# Single mutations in a minibinder against glycine cleavage system H protein 1

The target was glycine cleavage system H protein 1 from Clostridia.

Target sequence: MKVLEDLYYSKDHVWVKVEGDKAYIGITDYAQDSLGDAEYIELPEVGTEFTAGDVLGVIESAKAASDVYIPVDGEVIEVNNAVAEDPSLVNSDPYGSWLVAVRLKDKAQVEKLMKAEEYKKFLET

Starting binder sequence: RSAEEILLEYLEKIRTRMQAAKAEEGSPDAREILKRYKKILRNRYKRTKSERAKRVILELLGI

Folding the sequences together gives this model.
Amino acid sequence: MKVLEDLYYSKDHVWVKVEGDKAYIGITDYAQDSLGDAEYIELPEVGTEFTAGDVLGVIESAKAASDVYIPVDGEVIEVNNAVAEDPSLVNSDPYGSWLVAVRLKDKAQVEKLMKAEEYKKFLET
Amino acid sequence: RSAEEILLEYLEKIRTRMQAAKAEEGSPDAREILKRYKKILRNRYKRTKSERAKRVILELLGI
């Protein structure tokens, strides 16, 4: 399973890419492989406020419906309409297929997430 | 395209897959596919705000 070095990872297989006080959020290569071929993605509206642990969206395949748990507090400032239009992008390019971008409320929350090495070890258990 | 249009297109894909599975009725694989799509449809019914989508979902569930 592919794991990028410059991301943060949750135990729910969600990645976070930080750019200043903004973060892009998507599902990992492990998550997309486990889910199967994505057929539909429910995403929130811009302006939606989340607390860490909330369900930010749902990805549905013929195999399963998978809730996407946001690992940080934030307000949605961008939604990836390209992924909503073509859910298979999360399968072919999970790390390029961000779901939402949020304005972070507390960057310290990101520091509590796993880095790539820790996430790789997590996947082995 | 609107969120409703995307959802309605998804429901048509589900219809096609369920019809294909029903053509193989009796197969354990086909029965499992039908069970999974029915669960997905029930969840979509609870979550969607689209009255058009709700009606399509009920039709697919045979209600």

Nothing was measured in the laboratory: every structure was computed, and each effect was judged by how the prediction scored the interface.

## 1. Lysine in place of Ala3

Ala3, in the binder's first helix, had no lasting contact with the target. The mutant was predicted to bind better than the starting design and became the template for further mutations. Lys3 formed a salt bridge with Glu45 in a target loop. Its long, positively charged side chain probably reached an acidic group too distant for alanine.

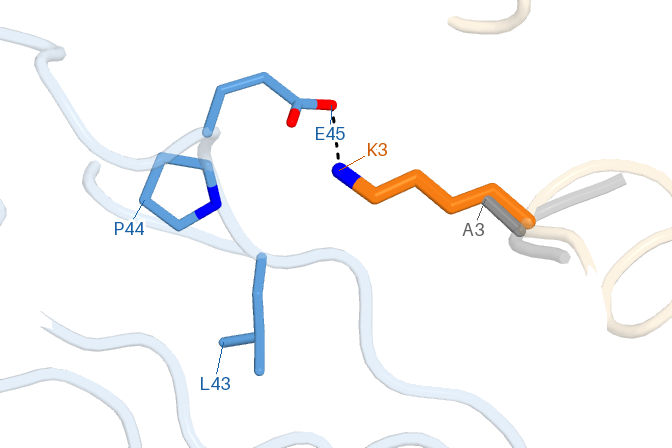
Lysine (orange) in place of binder Ala3 (gray), with target residues Leu43, Pro44 and Glu45 (blue). The close-ups each come from a single predicted structure, whose polar contacts are dashed; the description keeps to bonds found in a majority of the models.

## 2. Leucine in place of Arg47

Arg47, in the binder's second helix, formed a salt bridge with Glu42 on a target strand. With leucine there, the modelled interaction got weaker, and the template was kept. Leu47 only grazed Glu42. A shorter, nonpolar side chain cannot pair with a carboxylate, which probably accounted for the loss.

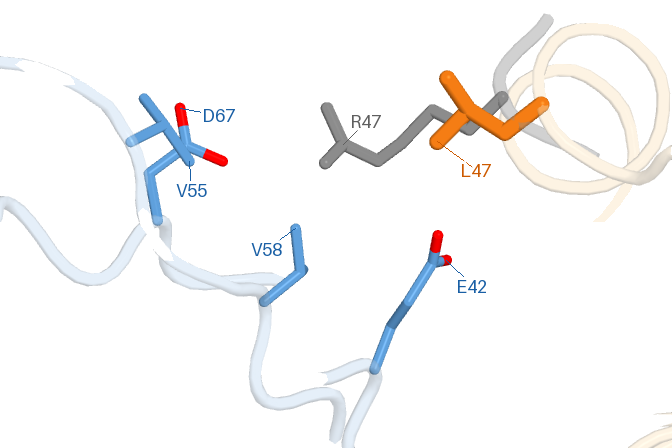
Leucine in place of binder Arg47, with target Glu42, Val55, Val58 and Asp67.

## 3. Lysine in place of Asn43

Asn43, in the second helix, made only marginal contact with target Glu60. The calculation favored this mutant, which became the template and carried both new lysines forward. Lys43 lay against target Ala65 and formed a salt bridge with target Asp67, while binder Ile40 gained contact with target Ala64. As at position 3, the likely benefit was a positive charge long enough to reach an unused acidic partner.

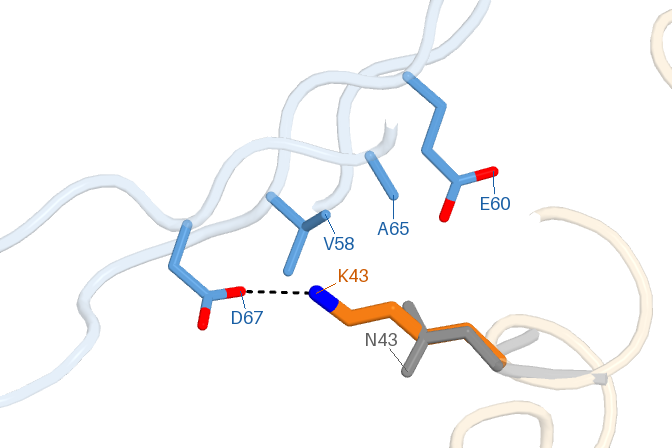
Lysine in place of binder Asn43, with target Val58, Glu60, Ala65 and Asp67.

## 4. Tryptophan in place of Tyr10

Tyr10, in the first helix, rested against target Glu39 and Tyr40 and hydrogen-bonded to target Glu60. The mutant was far inferior by the score and was dropped. Trp10 touched all three residues, but its hydrogen bond went to Glu39 instead of Glu60, and binder Ile40 lost contact with target Ala64. The larger ring, with its donor in a different position, probably fitted this site less well.

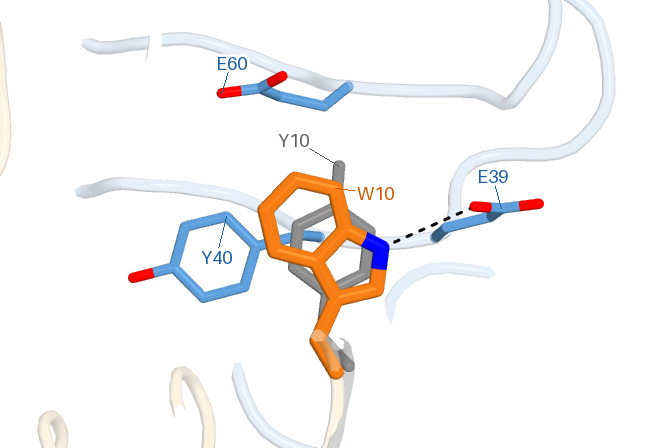
Tryptophan in place of binder Tyr10, with target Glu39, Tyr40 and Glu60.

## 5. Tyrosine in place of Leu7

Leu7, in the first helix, packed against target Tyr40. The tyrosine mutant was predicted to bind far worse, so leucine stayed. The complex could not be modelled reliably, which left no new contacts to interpret. One possibility was that the space beside Tyr40 suited a compact aliphatic group but not a rigid ring with a polar tip.

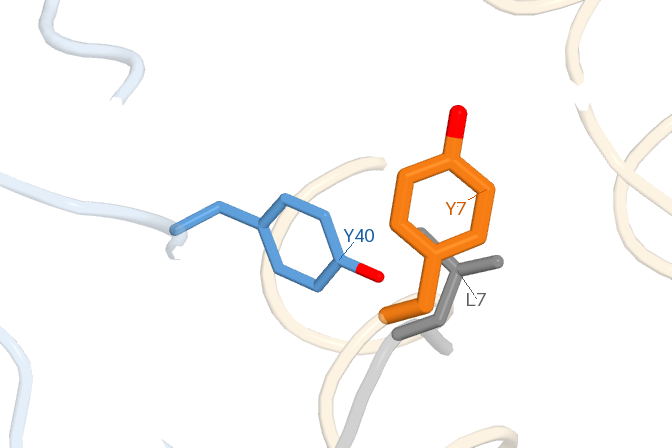
Tyrosine in place of binder Leu7, with target Tyr40.

## 6. Lysine in place of Leu7

This mutation put a flexible, charged side chain where leucine lay against target Tyr40. It was strongly disfavored by the calculation, and the template stood. The binding arrangement was again uncertain. Although lysine had helped at positions 3 and 43, here it displaced an existing hydrophobic contact, and the nearby target Glu42 apparently offered no adequate compensation.

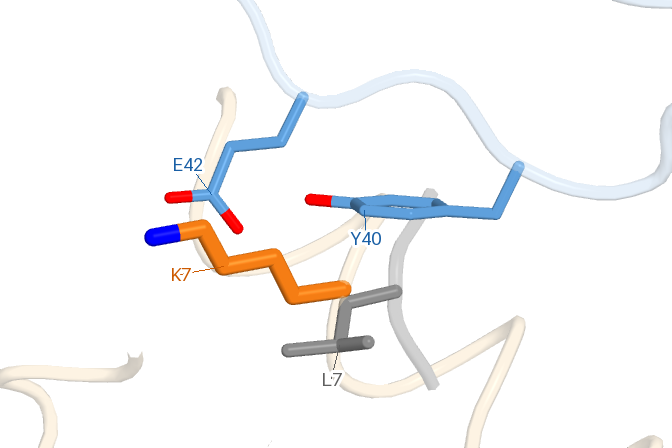
Lysine in place of binder Leu7, with target Tyr40 and Glu42.

## 7. Lysine in place of Arg44

Arg44, in the second helix, lay against target Tyr40 and formed salt bridges with target Glu42 and Glu60. The modelled interaction became much weaker with lysine, and the mutation was rejected. Lys44 kept all of these contacts, but binder Tyr37 lost its hydrogen bond to target Glu39, and both Tyr37 and binder Ile40 lost contact with target Ala62. Charge alone was therefore insufficient. Arginine's broad, flat guanidinium group may have set the helix against the target in a way that lysine's small amino group could not.

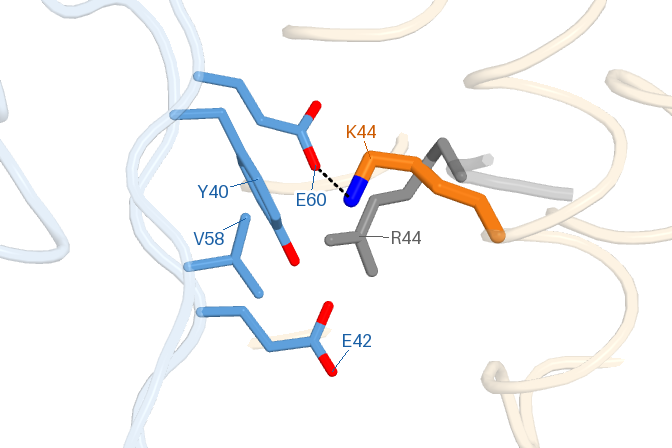
Lysine in place of binder Arg44, with target Tyr40, Glu42, Val58 and Glu60.

## 8. Tyrosine in place of Arg47

In the current template, Arg47 touched target Val58 as well as pairing with target Glu42. This mutant scored as far inferior and was not kept. Tyr47 made no persistent contact with the target. Binder Tyr37 also lost its hydrogen bond to target Glu39, and binder Ile40 lost contact with target Ala62 and Ala64. Together with the leucine result, this suggested that position 47 needed a long, positively charged side chain to engage Glu42.

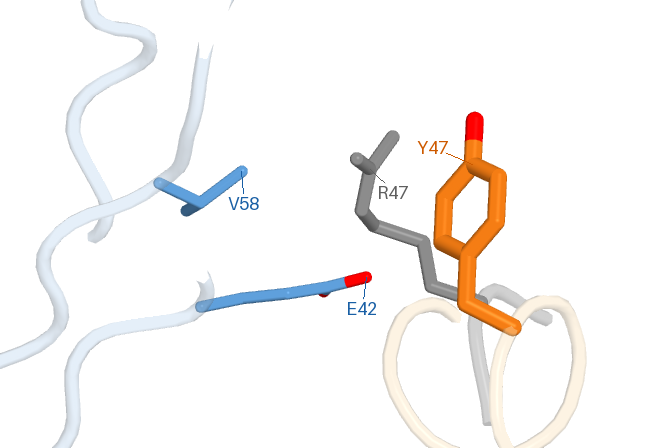
Tyrosine in place of binder Arg47, with target Glu42 and Val58.

## 9. Alanine in place of Arg44

Alanine removed most of the side chain that spanned target Tyr40, Glu42 and Glu60. Predicted binding was far worse, and the template was unchanged. Ala44 had no stable contact with the target, and the same Tyr37 and Ile40 contacts vanished from the binder as with Lys44. Binder Arg36 gained a hydrogen bond to the backbone of target Ala62, but this evidently did not offset the loss of both packing and charge pairing.

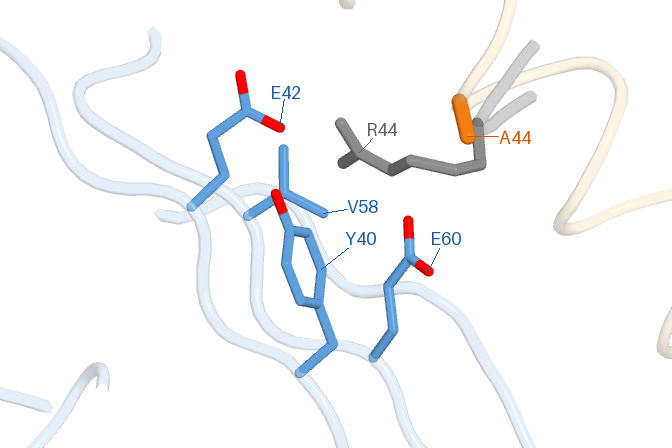
Alanine in place of binder Arg44, with target Tyr40, Glu42, Val58 and Glu60.

## 10. Phenylalanine in place of Tyr10

This mutation retained the ring that lay against target Glu39 and Tyr40 and removed the hydroxyl that bonded to target Glu60. The calculation strongly disfavored it, so tyrosine stayed. Phe10 touched all three residues without a hydrogen bond. The backbone of binder Arg1 gained a hydrogen bond to target Glu85, but binder Tyr37 lost its bond to Glu39, and binder Ile40 drew away from target Ala62 and Ala64. Since only the hydroxyl differed, its bond to Glu60 was probably an important part of tyrosine's contribution.

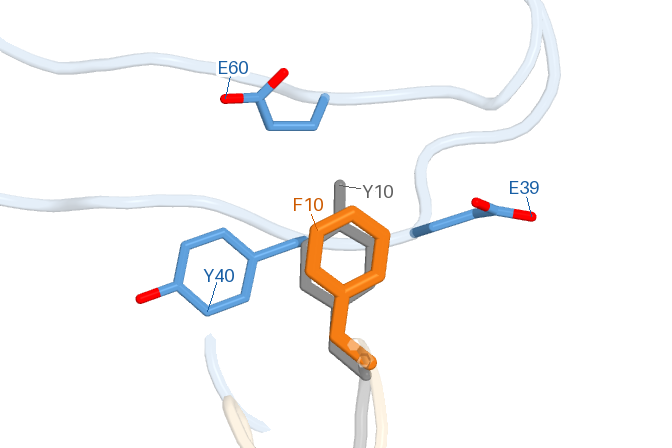
Phenylalanine in place of binder Tyr10, with target Glu39, Tyr40 and Glu60.

## 11. Tryptophan in place of Leu7

The largest aromatic side chain replaced the leucine that touched target Tyr40. The modelled interaction was much weaker, and the mutant was discarded. As with tyrosine and lysine, no dependable model of the complex emerged. All three replacements extended farther than leucine, which was consistent with a tight space, although contacts could not confirm this.

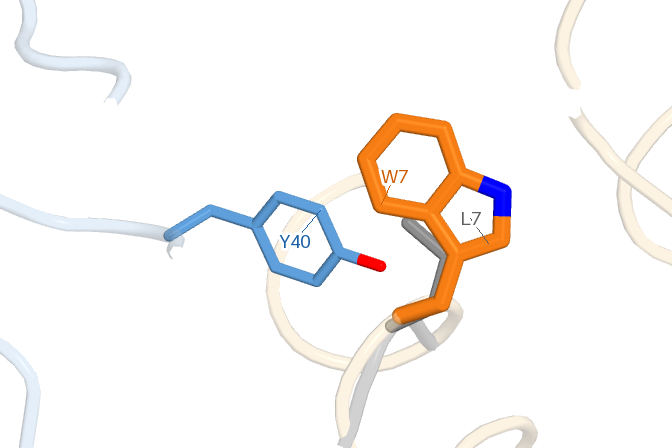
Tryptophan in place of binder Leu7, with target Tyr40.

## 12. Tyrosine in place of Arg44

Here a neutral aromatic residue replaced the arginine that lay on target Tyr40 and paired with target Glu42 and Glu60. The mutant was inferior by the score, though less so than the lysine and alanine mutants, and arginine was retained. Tyr44 packed against all three residues and hydrogen-bonded to Glu60.

The surrounding contacts also shifted. Binder Arg36 bonded to the backbone of target Ser61 and Ala62, and binder Lys43 paired with Glu60. Binder Tyr10 lost its bond to Glu60, and binder Ile40 lost contact with target Ala62 and Ala64. A large, flat, hydrogen-bonding group seemed to substitute partly for arginine, which alone combined that shape with a positive charge.

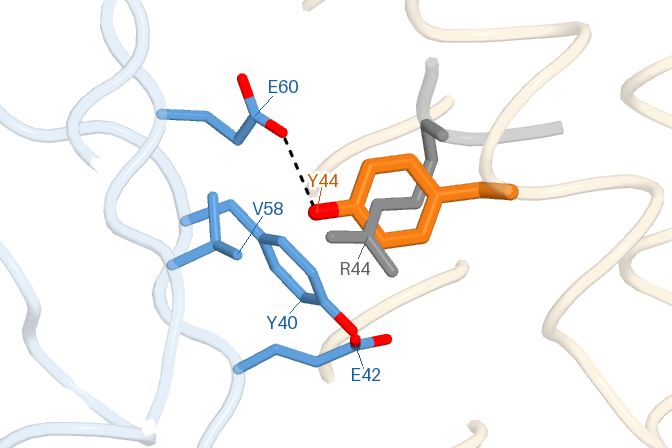
Tyrosine in place of binder Arg44, with target Tyr40, Glu42, Val58 and Glu60.

## 13. Tyrosine in place of Arg36

Arg36, in the second helix, lay against Lys63 in a target loop. The mutant was predicted to bind better and was adopted as the template. Tyr36 hydrogen-bonded to the backbone of target Ser61 and Ala64 and packed against target Ala62, Lys63 and Ala64. Binder Arg47 gained packing against target Glu42. The gain came even though binder Tyr37 lost its bond to target Glu39 and, along with binder Ile40, its contact with Ala62. Removing a positive charge from beside Lys63 may have relieved repulsion.

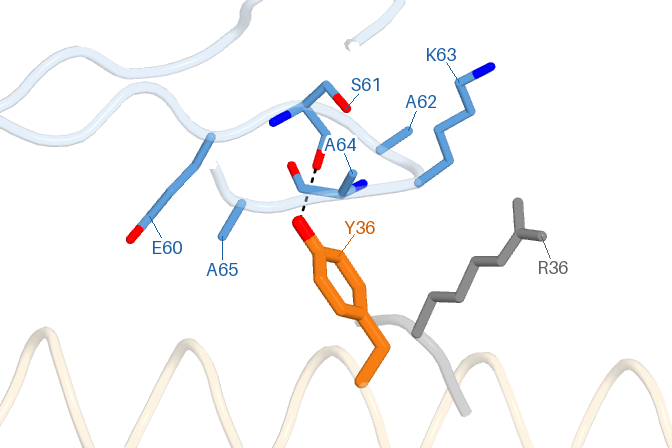
Tyrosine in place of binder Arg36, with target Glu60, Ser61, Ala62, Lys63, Ala64 and Ala65.

## 14. Methionine in place of Ile40

Binder Ile40, in the second helix, rested against target Glu60. Methionine was disfavored by the calculation, and the template was kept. Met40 still touched Glu60, and binder Tyr10 gained packing against the same residue, so the contacts did not explain the decline. The more flexible side chain may have cost more to hold in position than branched isoleucine.

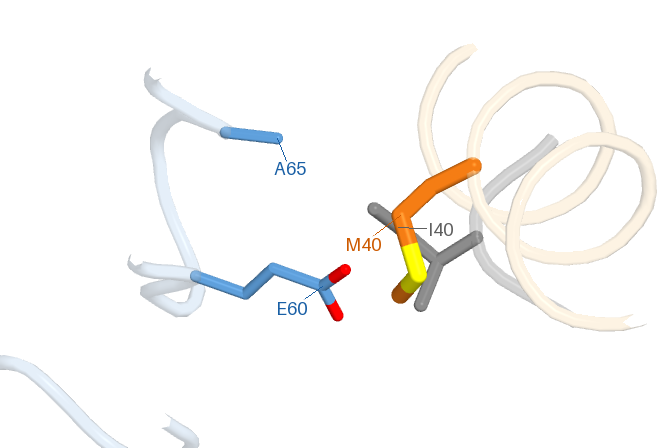
Methionine in place of binder Ile40, with target Glu60 and Ala65.

## 15. Histidine in place of Tyr10

Histidine put a smaller, polar ring where tyrosine touched target Glu39 and Tyr40 and bonded to target Glu60. The score placed this mutant far below the template, which remained in use. His10 kept the contact with Tyr40 and the hydrogen bond to Glu60 but no longer packed against Glu39. Binder Lys3 gained a hydrogen bond to the backbone of target Leu43, while binder Arg1 lost one to the backbone of target Glu85. A bond to Glu60 was thus not enough, and tyrosine's reach and ring surface probably mattered too.

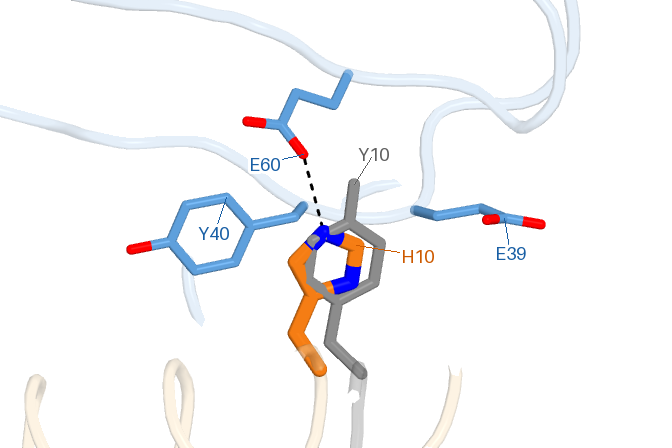
Histidine in place of binder Tyr10, with target Glu39, Tyr40 and Glu60.

## 16. Isoleucine in place of Tyr36

Tyr36 bonded to the backbone of target Ser61 and Ala64 and lay against target Ala62, Lys63 and Ala64. With isoleucine, the modelled interaction got stronger, and this mutant became the template. Ile36 touched only Lys63. However, binder Tyr37 recovered its hydrogen bond to target Glu39 and its contact with Ala62, and binder Tyr10 gained packing against target Glu60.

The backbone hydrogen bonds of Tyr36 were therefore dispensable. Both replacements for arginine were uncharged, which supported the idea of repulsion from Lys63, and the smaller isoleucine may also have left its neighbors more room to settle.

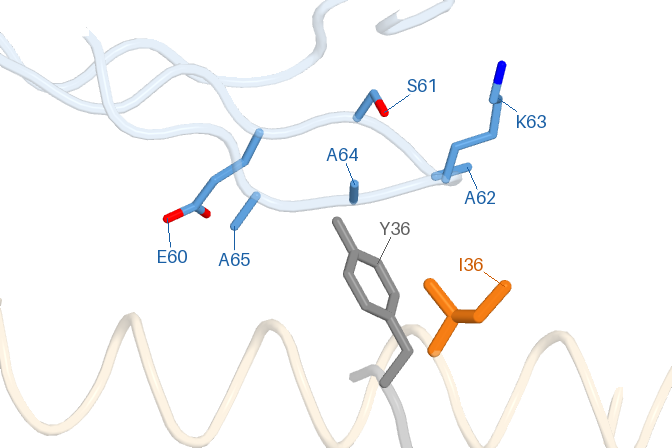
Isoleucine in place of binder Tyr36, with target Glu60, Ser61, Ala62, Lys63, Ala64 and Ala65.

## 17. Isoleucine in place of Tyr10

In this template, Tyr10 packed against target Glu39, Tyr40 and Glu60 and hydrogen-bonded to Glu60. The mutant was predicted to bind far worse and was rejected. Its placement on the target was too uncertain for contacts to be assigned. Isoleucine lacked both the ring and the hydroxyl, which the other mutations at this position had suggested were needed together.

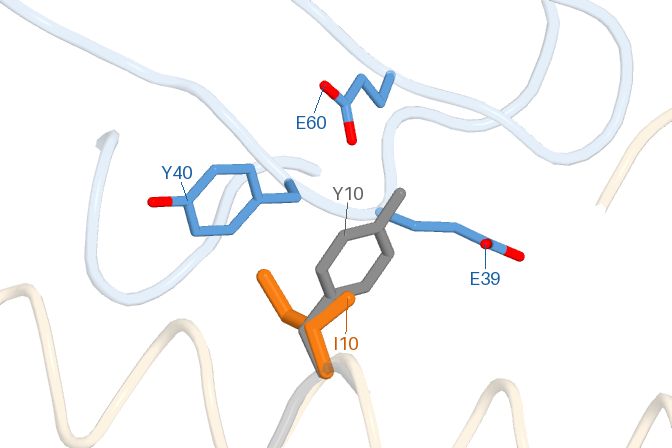
Isoleucine in place of binder Tyr10, laid onto the template's pose, with target Glu39, Tyr40 and Glu60.

## Final design and interface preferences

The best design was mutant 16, which carried lysine in place of Ala3, isoleucine in place of Arg36 and lysine in place of Asn43. It was predicted to bind far better than the starting design, and its interface was modelled with confidence.

Final binder sequence: RSKEEILLEYLEKIRTRMQAAKAEEGSPDAREILKIYKKILRKRYKRTKSERAKRVILELLGI

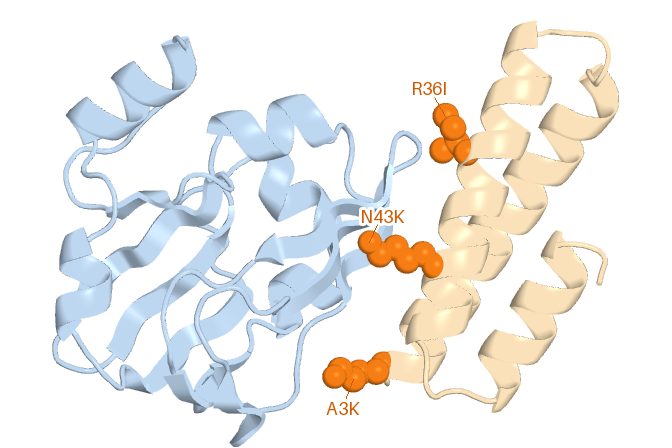
The whole final complex, with the target in pale blue, the binder in pale orange and the side chains that differ from the start as orange spheres.

The predictions favored a close fit around target Tyr40 and Glu60, where binder positions 7, 10 and 44 carried the interface and no tested replacement matched the original. Position 7 was best served by compact, hydrophobic leucine, position 10 by tyrosine's ring and hydroxyl together, and position 44 by arginine's flat, charged group. Beside Glu60, isoleucine was preferred to methionine at binder position 40.

Around this core, the calculation favored long, positive side chains that reached acidic target residues: Lys3 to Glu45, Lys43 to Asp67 and Arg47 to Glu42. Next to target Lys63, it preferred an uncharged residue at binder position 36, with isoleucine ahead of tyrosine. Binder Arg1, Ile6, Arg17 and Tyr37 also contacted the target in the final model, but they were never mutated.

The predictions argued against larger or charged residues at position 7, loss of the positive charge at position 47, and arginine facing target Lys63. They also disfavored seemingly conservative mutations in the core, such as phenylalanine in place of Tyr10 or lysine in place of Arg44, even when most of the original contacts survived.